The surface we are looking at belongs to LptA, the periplasmic lipopolysaccharide transport protein, from a Campylobacterota bacterium. It offers the edge of a beta strand and, beside it, a patch of aromatic side chains with a polar rim. A minibinder of 90 residues covers both. Every structure here is modelled, and every verdict on binding is a prediction drawn from those models, with nothing measured.

The target sequence is: MQLLLLLILPFGLCAEKVEVTSKNFYAKDSENQAHFIDDVLVKQGKSWIHSDRLIVYFDENNETIQYDAIGNATFEIFKEQSHYKGKAQKVTHFPRTAEYLFAGDAVINDVTKDRQVKGNTIVIESVTGNAIVKGTSKKPIKFIFDTEKKK

The binder starts as: DEEDEEDKDLEKYTVIIIIEVEDGGKKKVLIITFTVLMSSKLTEEERRKKMLKIARILLRMPSKNAKILRVRIIMINADTGEELEIEIEQ

Modelled complex:
């Protein structure tokens, strides 16, 4: 949740505004999806996510179950005392579990603490703040941040 | 009268959809902006119907706990600047 708080939030802040902008749009009722296409920007306050496409997935109960920011995805998140910047080929948010998946040459920079995580896939669990990083056999995991709590 | 009007290349519209909700006792606003291409052969009523279908899908984006207060759809012809507003009645 911390990295994708730019869509409709379950946590109330006074006068919250979320903006979604794209150059094109596609959706059909029967597909349970909304597609924002080309130069997609999602903003809330100072935080933003930019990508080539955003897909919003709905279930049969009219709940959003997944957001996919696909293609040259970049983001900048300001949350209290923290400042994160990142990129990946795809960023997925699962609202129900509050998990974020960063896939495809993923890079997350914690600007406040001057540290970086790189990997093919990075999963962040917003409840614990834990990061799970996965590489491939050809592109091993590289840690450059304090999720390891170095001393 | 070409059947290839399905290309959707004849008129470009900027669409702004404003969804006001109440969630947890607080008011929130979702603003969605994009462009679409629509056949210039569509009537205004046909354009309104297409936009209403899109808006109904986008109304699923607020959380399930949110109450939809107001929905406005503003369509702006990118070439002429002419505006059409559609308000969804509850």
């Amino acid at each position: 949740m911390q990295l994708l708080l730019l869509l409709i939030l379950p946590f109330g802040l006074c006068a919250e505004k979320v903006e979604v902008t794209s150059k094109n749009f596609y959706a059909k009722d029967s597909e349970n999806q909304a597609h924002f296409i080309d130069d997609v920007l999602v903003k809330q306050g100072k935080s933003w996510i930019h990508s080539d496409r955003l897909i919003v997935y709905f279930d049969e109960n009219n709940e959003t179950i997944q957001y996919d920011a696909i293609g040259n995805a970049t983001f900048e998140i300001f949350k209290e005392q923290s400042h994160y910047k990142g990129k990946a080929q795809k960023v997925t948010h699962f609202p129900r579990t509050a998990e974020y998946l960063f896939a495809g040459d993923a890079v997350i920079n914690d600007v406040t603490k001057d540290r970086q995580v790189k990997g093919n896939t990075i999963v962040i669990e917003s409840v614990t703040g834990n990061a799970i990083v996965k590489g491939t056999s050809k592109k091993p995991i590289k840690f450059i941040f304090d999720t390891e709590k170095k001393k | 009268d070409e059947e290839d009007e399905e290309d959707k290349d004849l008129e470009k519209y900027t669409v702004i959809i404003i969804i006001e909700v109440e969630d947890g006792g607080k008011k929130k606003v979702l603003i969605i902006t994009f462009t679409v291409l629509m056949s210039s052969k569509l009537t205004e009523e046909e354009r309104r119907k297409k936009m209403l279908k899109i808006a109904r899908i986008l109304l699923r984006m607020p959380s399930k706990n949110a109450k939809i207060l107001r929905v406005r759809i503003i369509m702006i012809n990118a070439d002429t600047g002419e505006e059409l507003e559609i308000e969804i009645e509850q």

The binder's second strand runs along the target's edge, with Val29, Ile31 and Thr33 making backbone hydrogen bonds to target Glu16, Val18, Val20 and Ser22. Binder Ile32 and Phe34, joined by Ile54, Leu58 and Met61 from the first helix, cover target Phe25, Phe36 and Phe58. Each variant is made from the best design so far and compared with it.

We begin with K53R and P62Y, a variant predicted to bind worse. Neither lysine nor arginine at helix position 53 holds a contact with the target, and the new loop tyrosine only grazes target Asn62. The contacts do not explain the loss, and we keep the starting design.

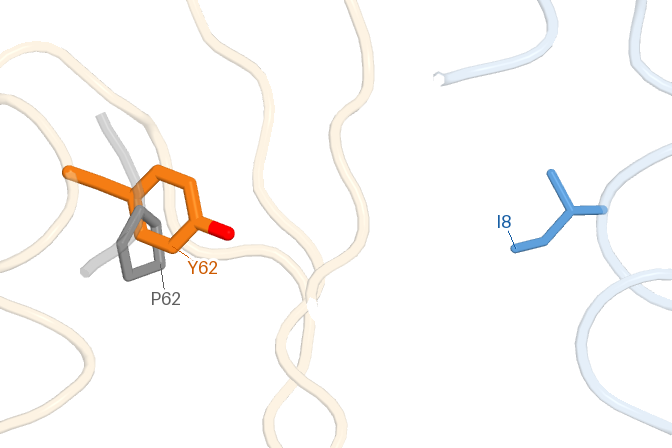
The P62Y replacement with target Ile8, showing the old side chain in gray, the new one in orange and the target in blue. Dashes in these pictures mark polar contacts in a single prediction; only those that persist from model to model count as bonds in the text.

With V29L and L30I, the design is predicted to bind worse. Binder Leu29 keeps its backbone bonds and leans against target Phe11 and Lys17, but Ile30 hardly reaches target Val18, where leucine rested, and the binder shifts. Isoleucine branches closer to the backbone and may fit less well here, though either replacement could be responsible.

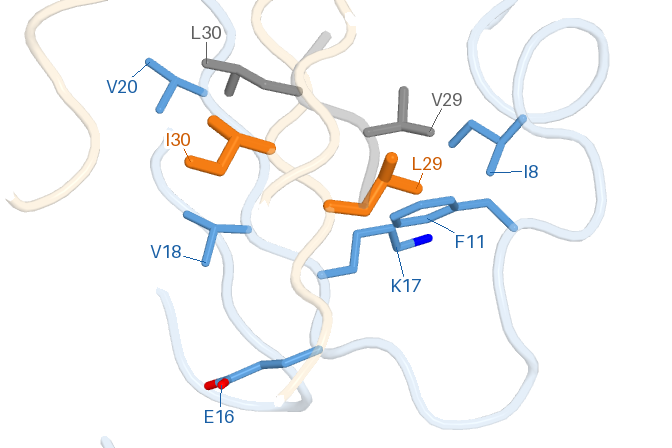
V29L and L30I with target Phe11, Glu16, Lys17, Val18 and Val20.

Next comes R60K, which is predicted to bind better. Like the arginine, binder Lys60 hydrogen bonds to target Asn32 and Asn62 and lies against Phe58. It gives up a bond to the backbone of target Asp59 but packs against Asn62, and the binder shifts, with its Ile57 now meeting target Asn32, Gln33 and Ala34. The smaller charged group probably lets the helix settle more snugly. We carry Lys60 forward.

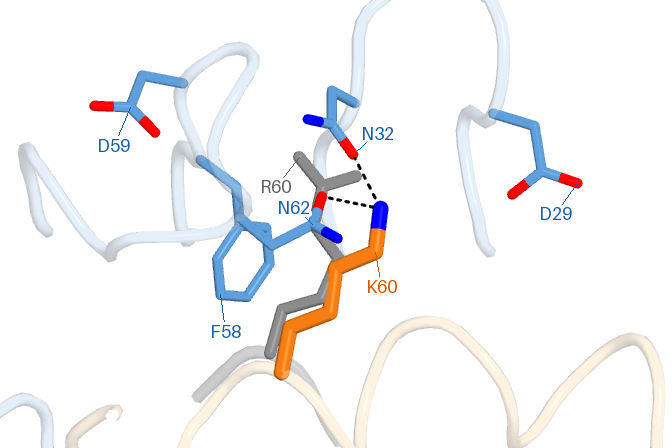
R60K among target Asp29, Asn32, Phe58, Asp59 and Asn62.

The pair V29I and I54K is predicted to bind far worse, and no reliable model of the complex emerges. Binder Ile54 lay on target Phe25, so a likely cause is the cost of burying a charge there, although the larger side chain at 29 may contribute.

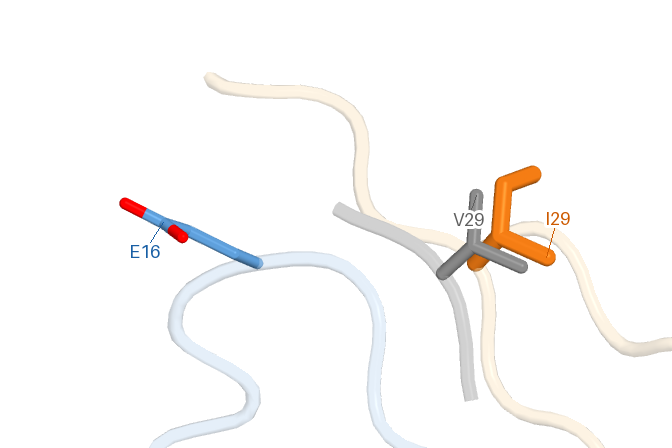
V29I with target Glu16, the variant laid onto the earlier design's pose.

Combining K27P with I54L gives a design predicted to bind better. Binder Lys27 had no lasting contact, whereas Pro27 rests on target Ala15 and makes a backbone hydrogen bond with Glu16, extending the strand pairing. Proline can accept such a bond through its carbonyl, and its ring may steady the end of the strand. Binder Leu54 keeps a hydrophobic contact with target Phe25. We cannot divide the credit, and both replacements stay.

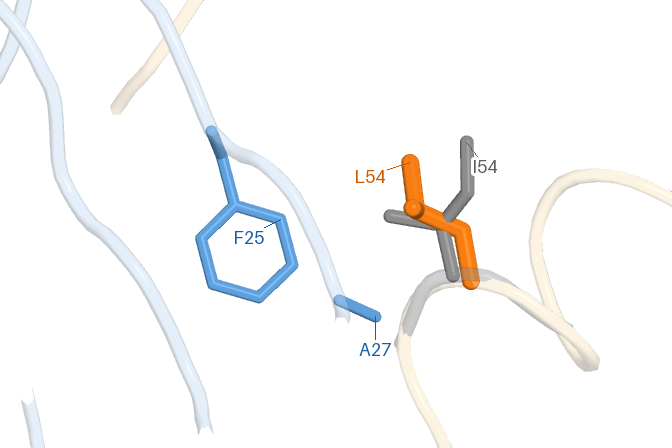
I54L beside target Phe25 and Ala27.

The variant with L54V and K60Q is predicted to bind far worse. Binder Val54 still touches target Phe25, while Gln60 loses the hydrogen bond to target Asn62 and gains a backbone one with Thr64. Elsewhere, binder Ile57 trades target Asn32 and Gln33 for Asp29, and binder Thr35 loses its backbone pairing with target Lys23. The shorter side chain, the lost charge or both may unsettle the fit.

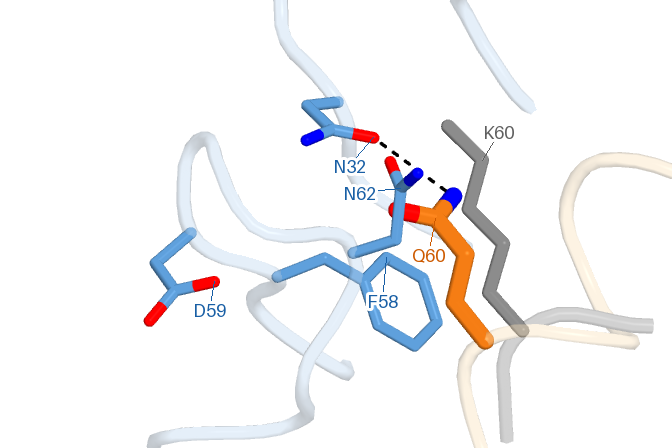
K60Q with target Asn32, Phe58, Asp59 and Asn62.

Now take T35Q with K60V, which is predicted to bind far worse. The binder has no dependable placement, so we reason from the old contacts. Valine cannot make the side-chain hydrogen bonds that Lys60 offered target Asn32 and Asn62, and glutamine may not reproduce the bond from Thr35 to the backbone of target Lys23.

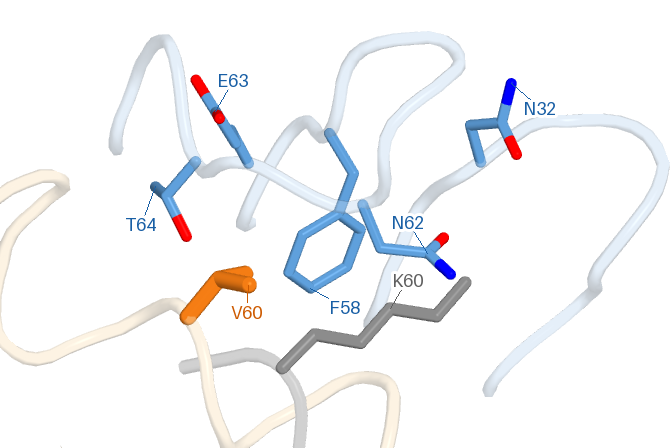
K60V with target Asn32, Phe58, Asn62, Glu63 and Thr64.

Carrying I32N and F34Y, the binder is predicted to bind far worse, again without a trustworthy complex. Its Ile32 and Phe34 covered target Phe36 and Phe25, respectively. Both replacements bring polar groups to those rings, where they would probably shed water without finding new partners.

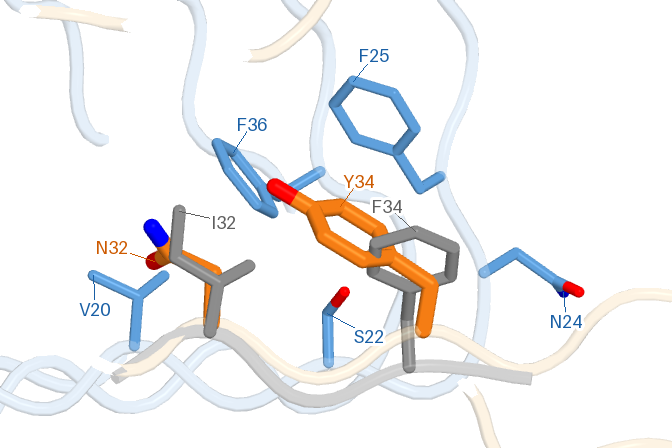
I32N and F34Y laid onto the earlier design's pose, with target Val20, Phe25 and Phe36.

P27A together with L58K is predicted to bind far worse, and its position on the target is uncertain. Alanine removes the ring that rested on target Ala15, and lysine puts a charge where binder Leu58 touched target Phe25 and Phe36. Chemistry points more to the lysine, but this variant cannot separate the two.

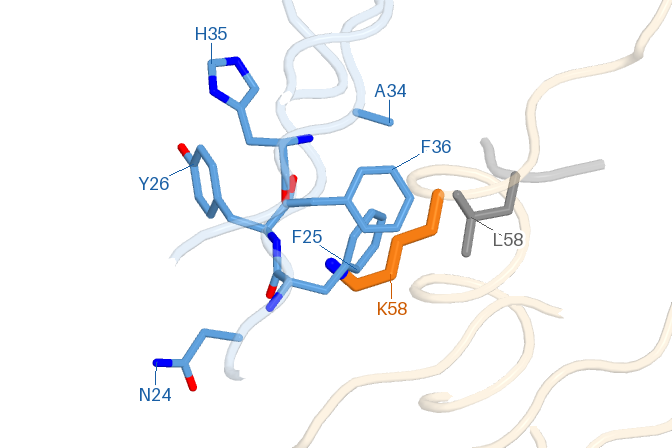
L58K laid onto the earlier design's pose, with target Phe25, Ala34 and Phe36.

For T33S and L58F, the result is a design predicted to bind far worse, with no convincing bound arrangement. Serine could in principle keep the backbone bonds to target Val20 and Ser22, but it favors strands less than threonine does. Phenylalanine, although hydrophobic, may be too bulky for the space beside target Phe25 and Phe36.

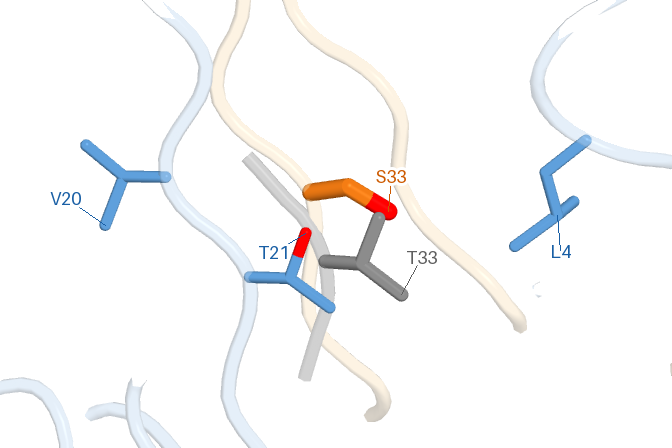
T33S with target Leu4, Val20 and Thr21.

The G25L and V29R variant is predicted to bind worse. Binder position 25 stays clear of the target, and Arg29 retains the backbone bonds to target Glu16 and Val18. Binder Thr33 picks up target Thr21, but binder Pro27 leaves target Ala15, which suggests a disturbance at that end of the strand.

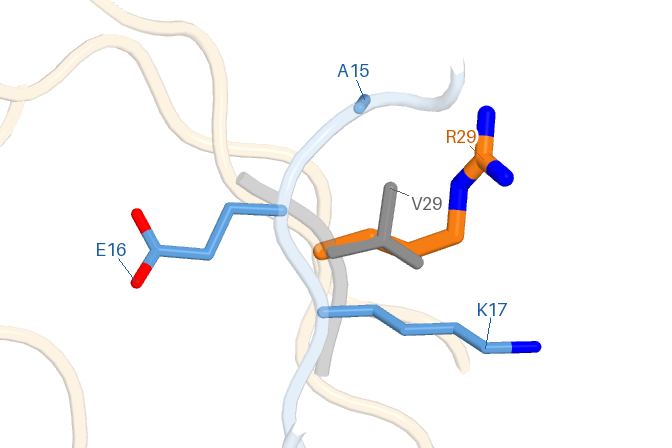
V29R beside target Ala15, Glu16 and Lys17.

With I18V and T35G, the design is predicted to bind better. Binder position 18, on the first strand, has no steady contact with the target either way. Gly35 loses the threonine's side-chain bond to target Lys23 but keeps the backbone pairing, and binder Val29 now lies against target Lys17. The smaller residues may let the sheet adjust, though the contacts explain little. Both join the best design so far.

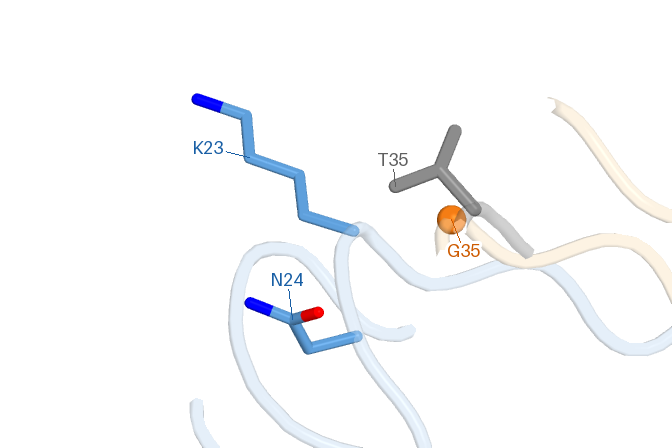
T35G beside target Lys23 and Asn24.

The variant with D79K and E89P is predicted to bind about as well as the best design so far. Both positions lie in binder loops that engage the target neither before nor after, and the replacements are not kept.

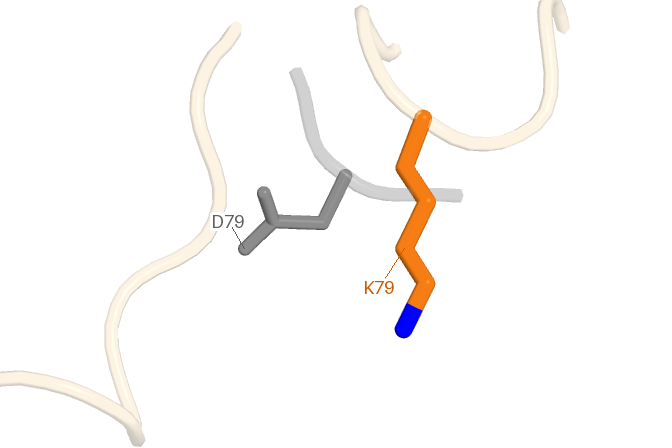
D79K, with no target residue close enough to draw.

Pairing I32M with A55G gives a variant predicted to bind worse. Binder Met32 reaches target Val20 as well as Phe36, binder Phe34 also meets that ring, and Gly35 gains a backbone bond to target Phe25. However, binder Val29 leaves target Lys17, and binder Ile57 exchanges target Asn32 and Gln33 for Asp29. New contacts in one place need not improve the whole interface.

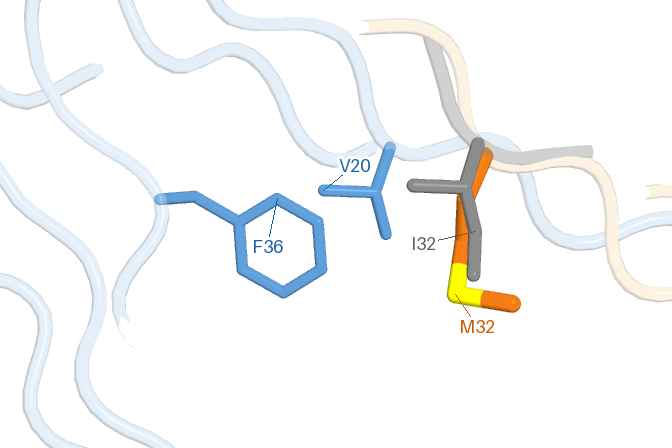
I32M with target Val20 and Phe36.

On its own, A55G is predicted to bind worse. Neither residue has a steady contact with the target, so the likely cost lies within the binder, where flexible glycine tends to destabilize a helix. This could account for the previous loss, leaving the effect of Met32 unsettled.

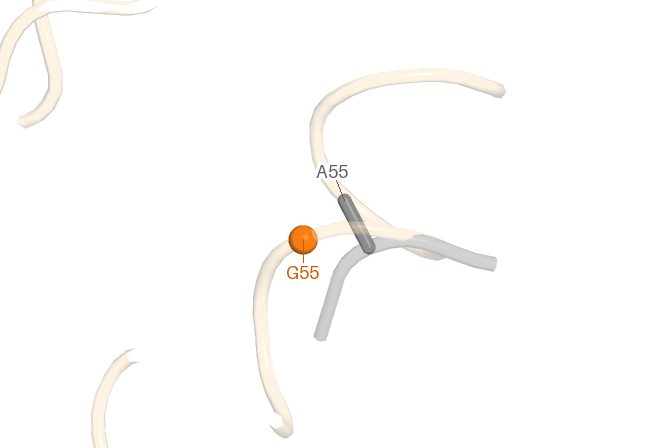
A55G, with no target residue near enough to show.

The variant with D4L and I31K is predicted to bind worse. Binder position 4, in a loop, holds no contact with the target before or after. On the strand, binder Lys31 keeps the isoleucine's backbone bonds to target Val18 and Val20 and still lies against target Lys17 and Glu19, but it brings its positive charge close to that of Lys17. Binder Lys28 also loses its salt bridge with target Glu16. Repulsion between the like charges is a plausible cause, though the two replacements are not tested separately.

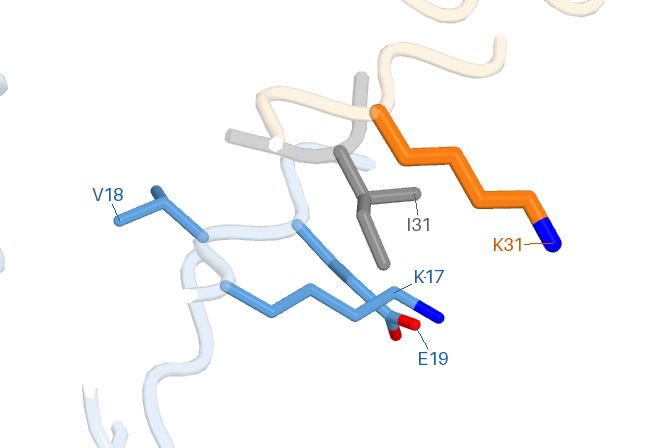
I31K beside target Lys17, Val18 and Glu19.

The best design overall carries I18V, K27P, T35G, I54L and R60K. It is predicted to bind far better than the start, with a confidently modelled interface.

Its sequence is: DEEDEEDKDLEKYTVIIVIEVEDGGKPKVLIITFGVLMSSKLTEEERRKKMLKLARILLKMPSKNAKILRVRIIMINADTGEELEIEIEQ

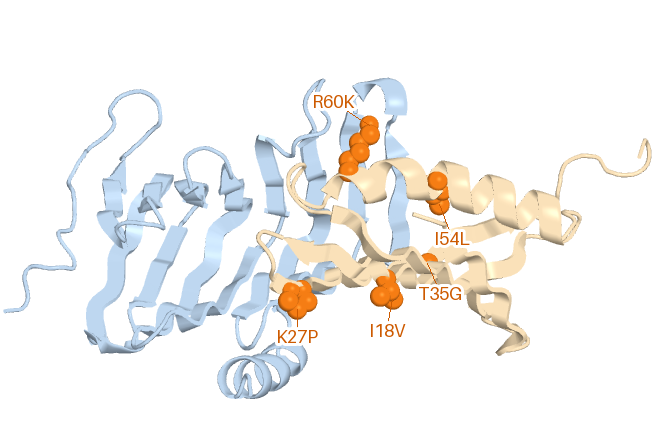
The whole final complex, with the target pale blue, the binder pale orange and the side chains that differ from the start as orange spheres.

So what does this target want? The predictions favor a binder strand, from position 27 to 35, whose backbone pairs with the target from Glu16 to Lys23. The favored strand has proline at its start, valine at 29, leucine at 30, isoleucine at 31, threonine at 33 and room for glycine at its end. Over target Phe25 and Phe36, they favor hydrophobic side chains of matching size: binder Ile32, Phe34, Leu54 and Leu58. At the rim, they favor binder Lys60, the only gain traced to a single replacement, lying on target Phe58 and bonding to Asn32 and Asn62, with binder Ile57 packed alongside.

The predictions argue against glycine at helix position 55. With less certainty, because those replacements came in pairs, they also argue against polar or charged groups on the aromatic patch, a positive charge at 31 beside target Lys17, extra bulk at 29 or 58, and a neutral residue at 60.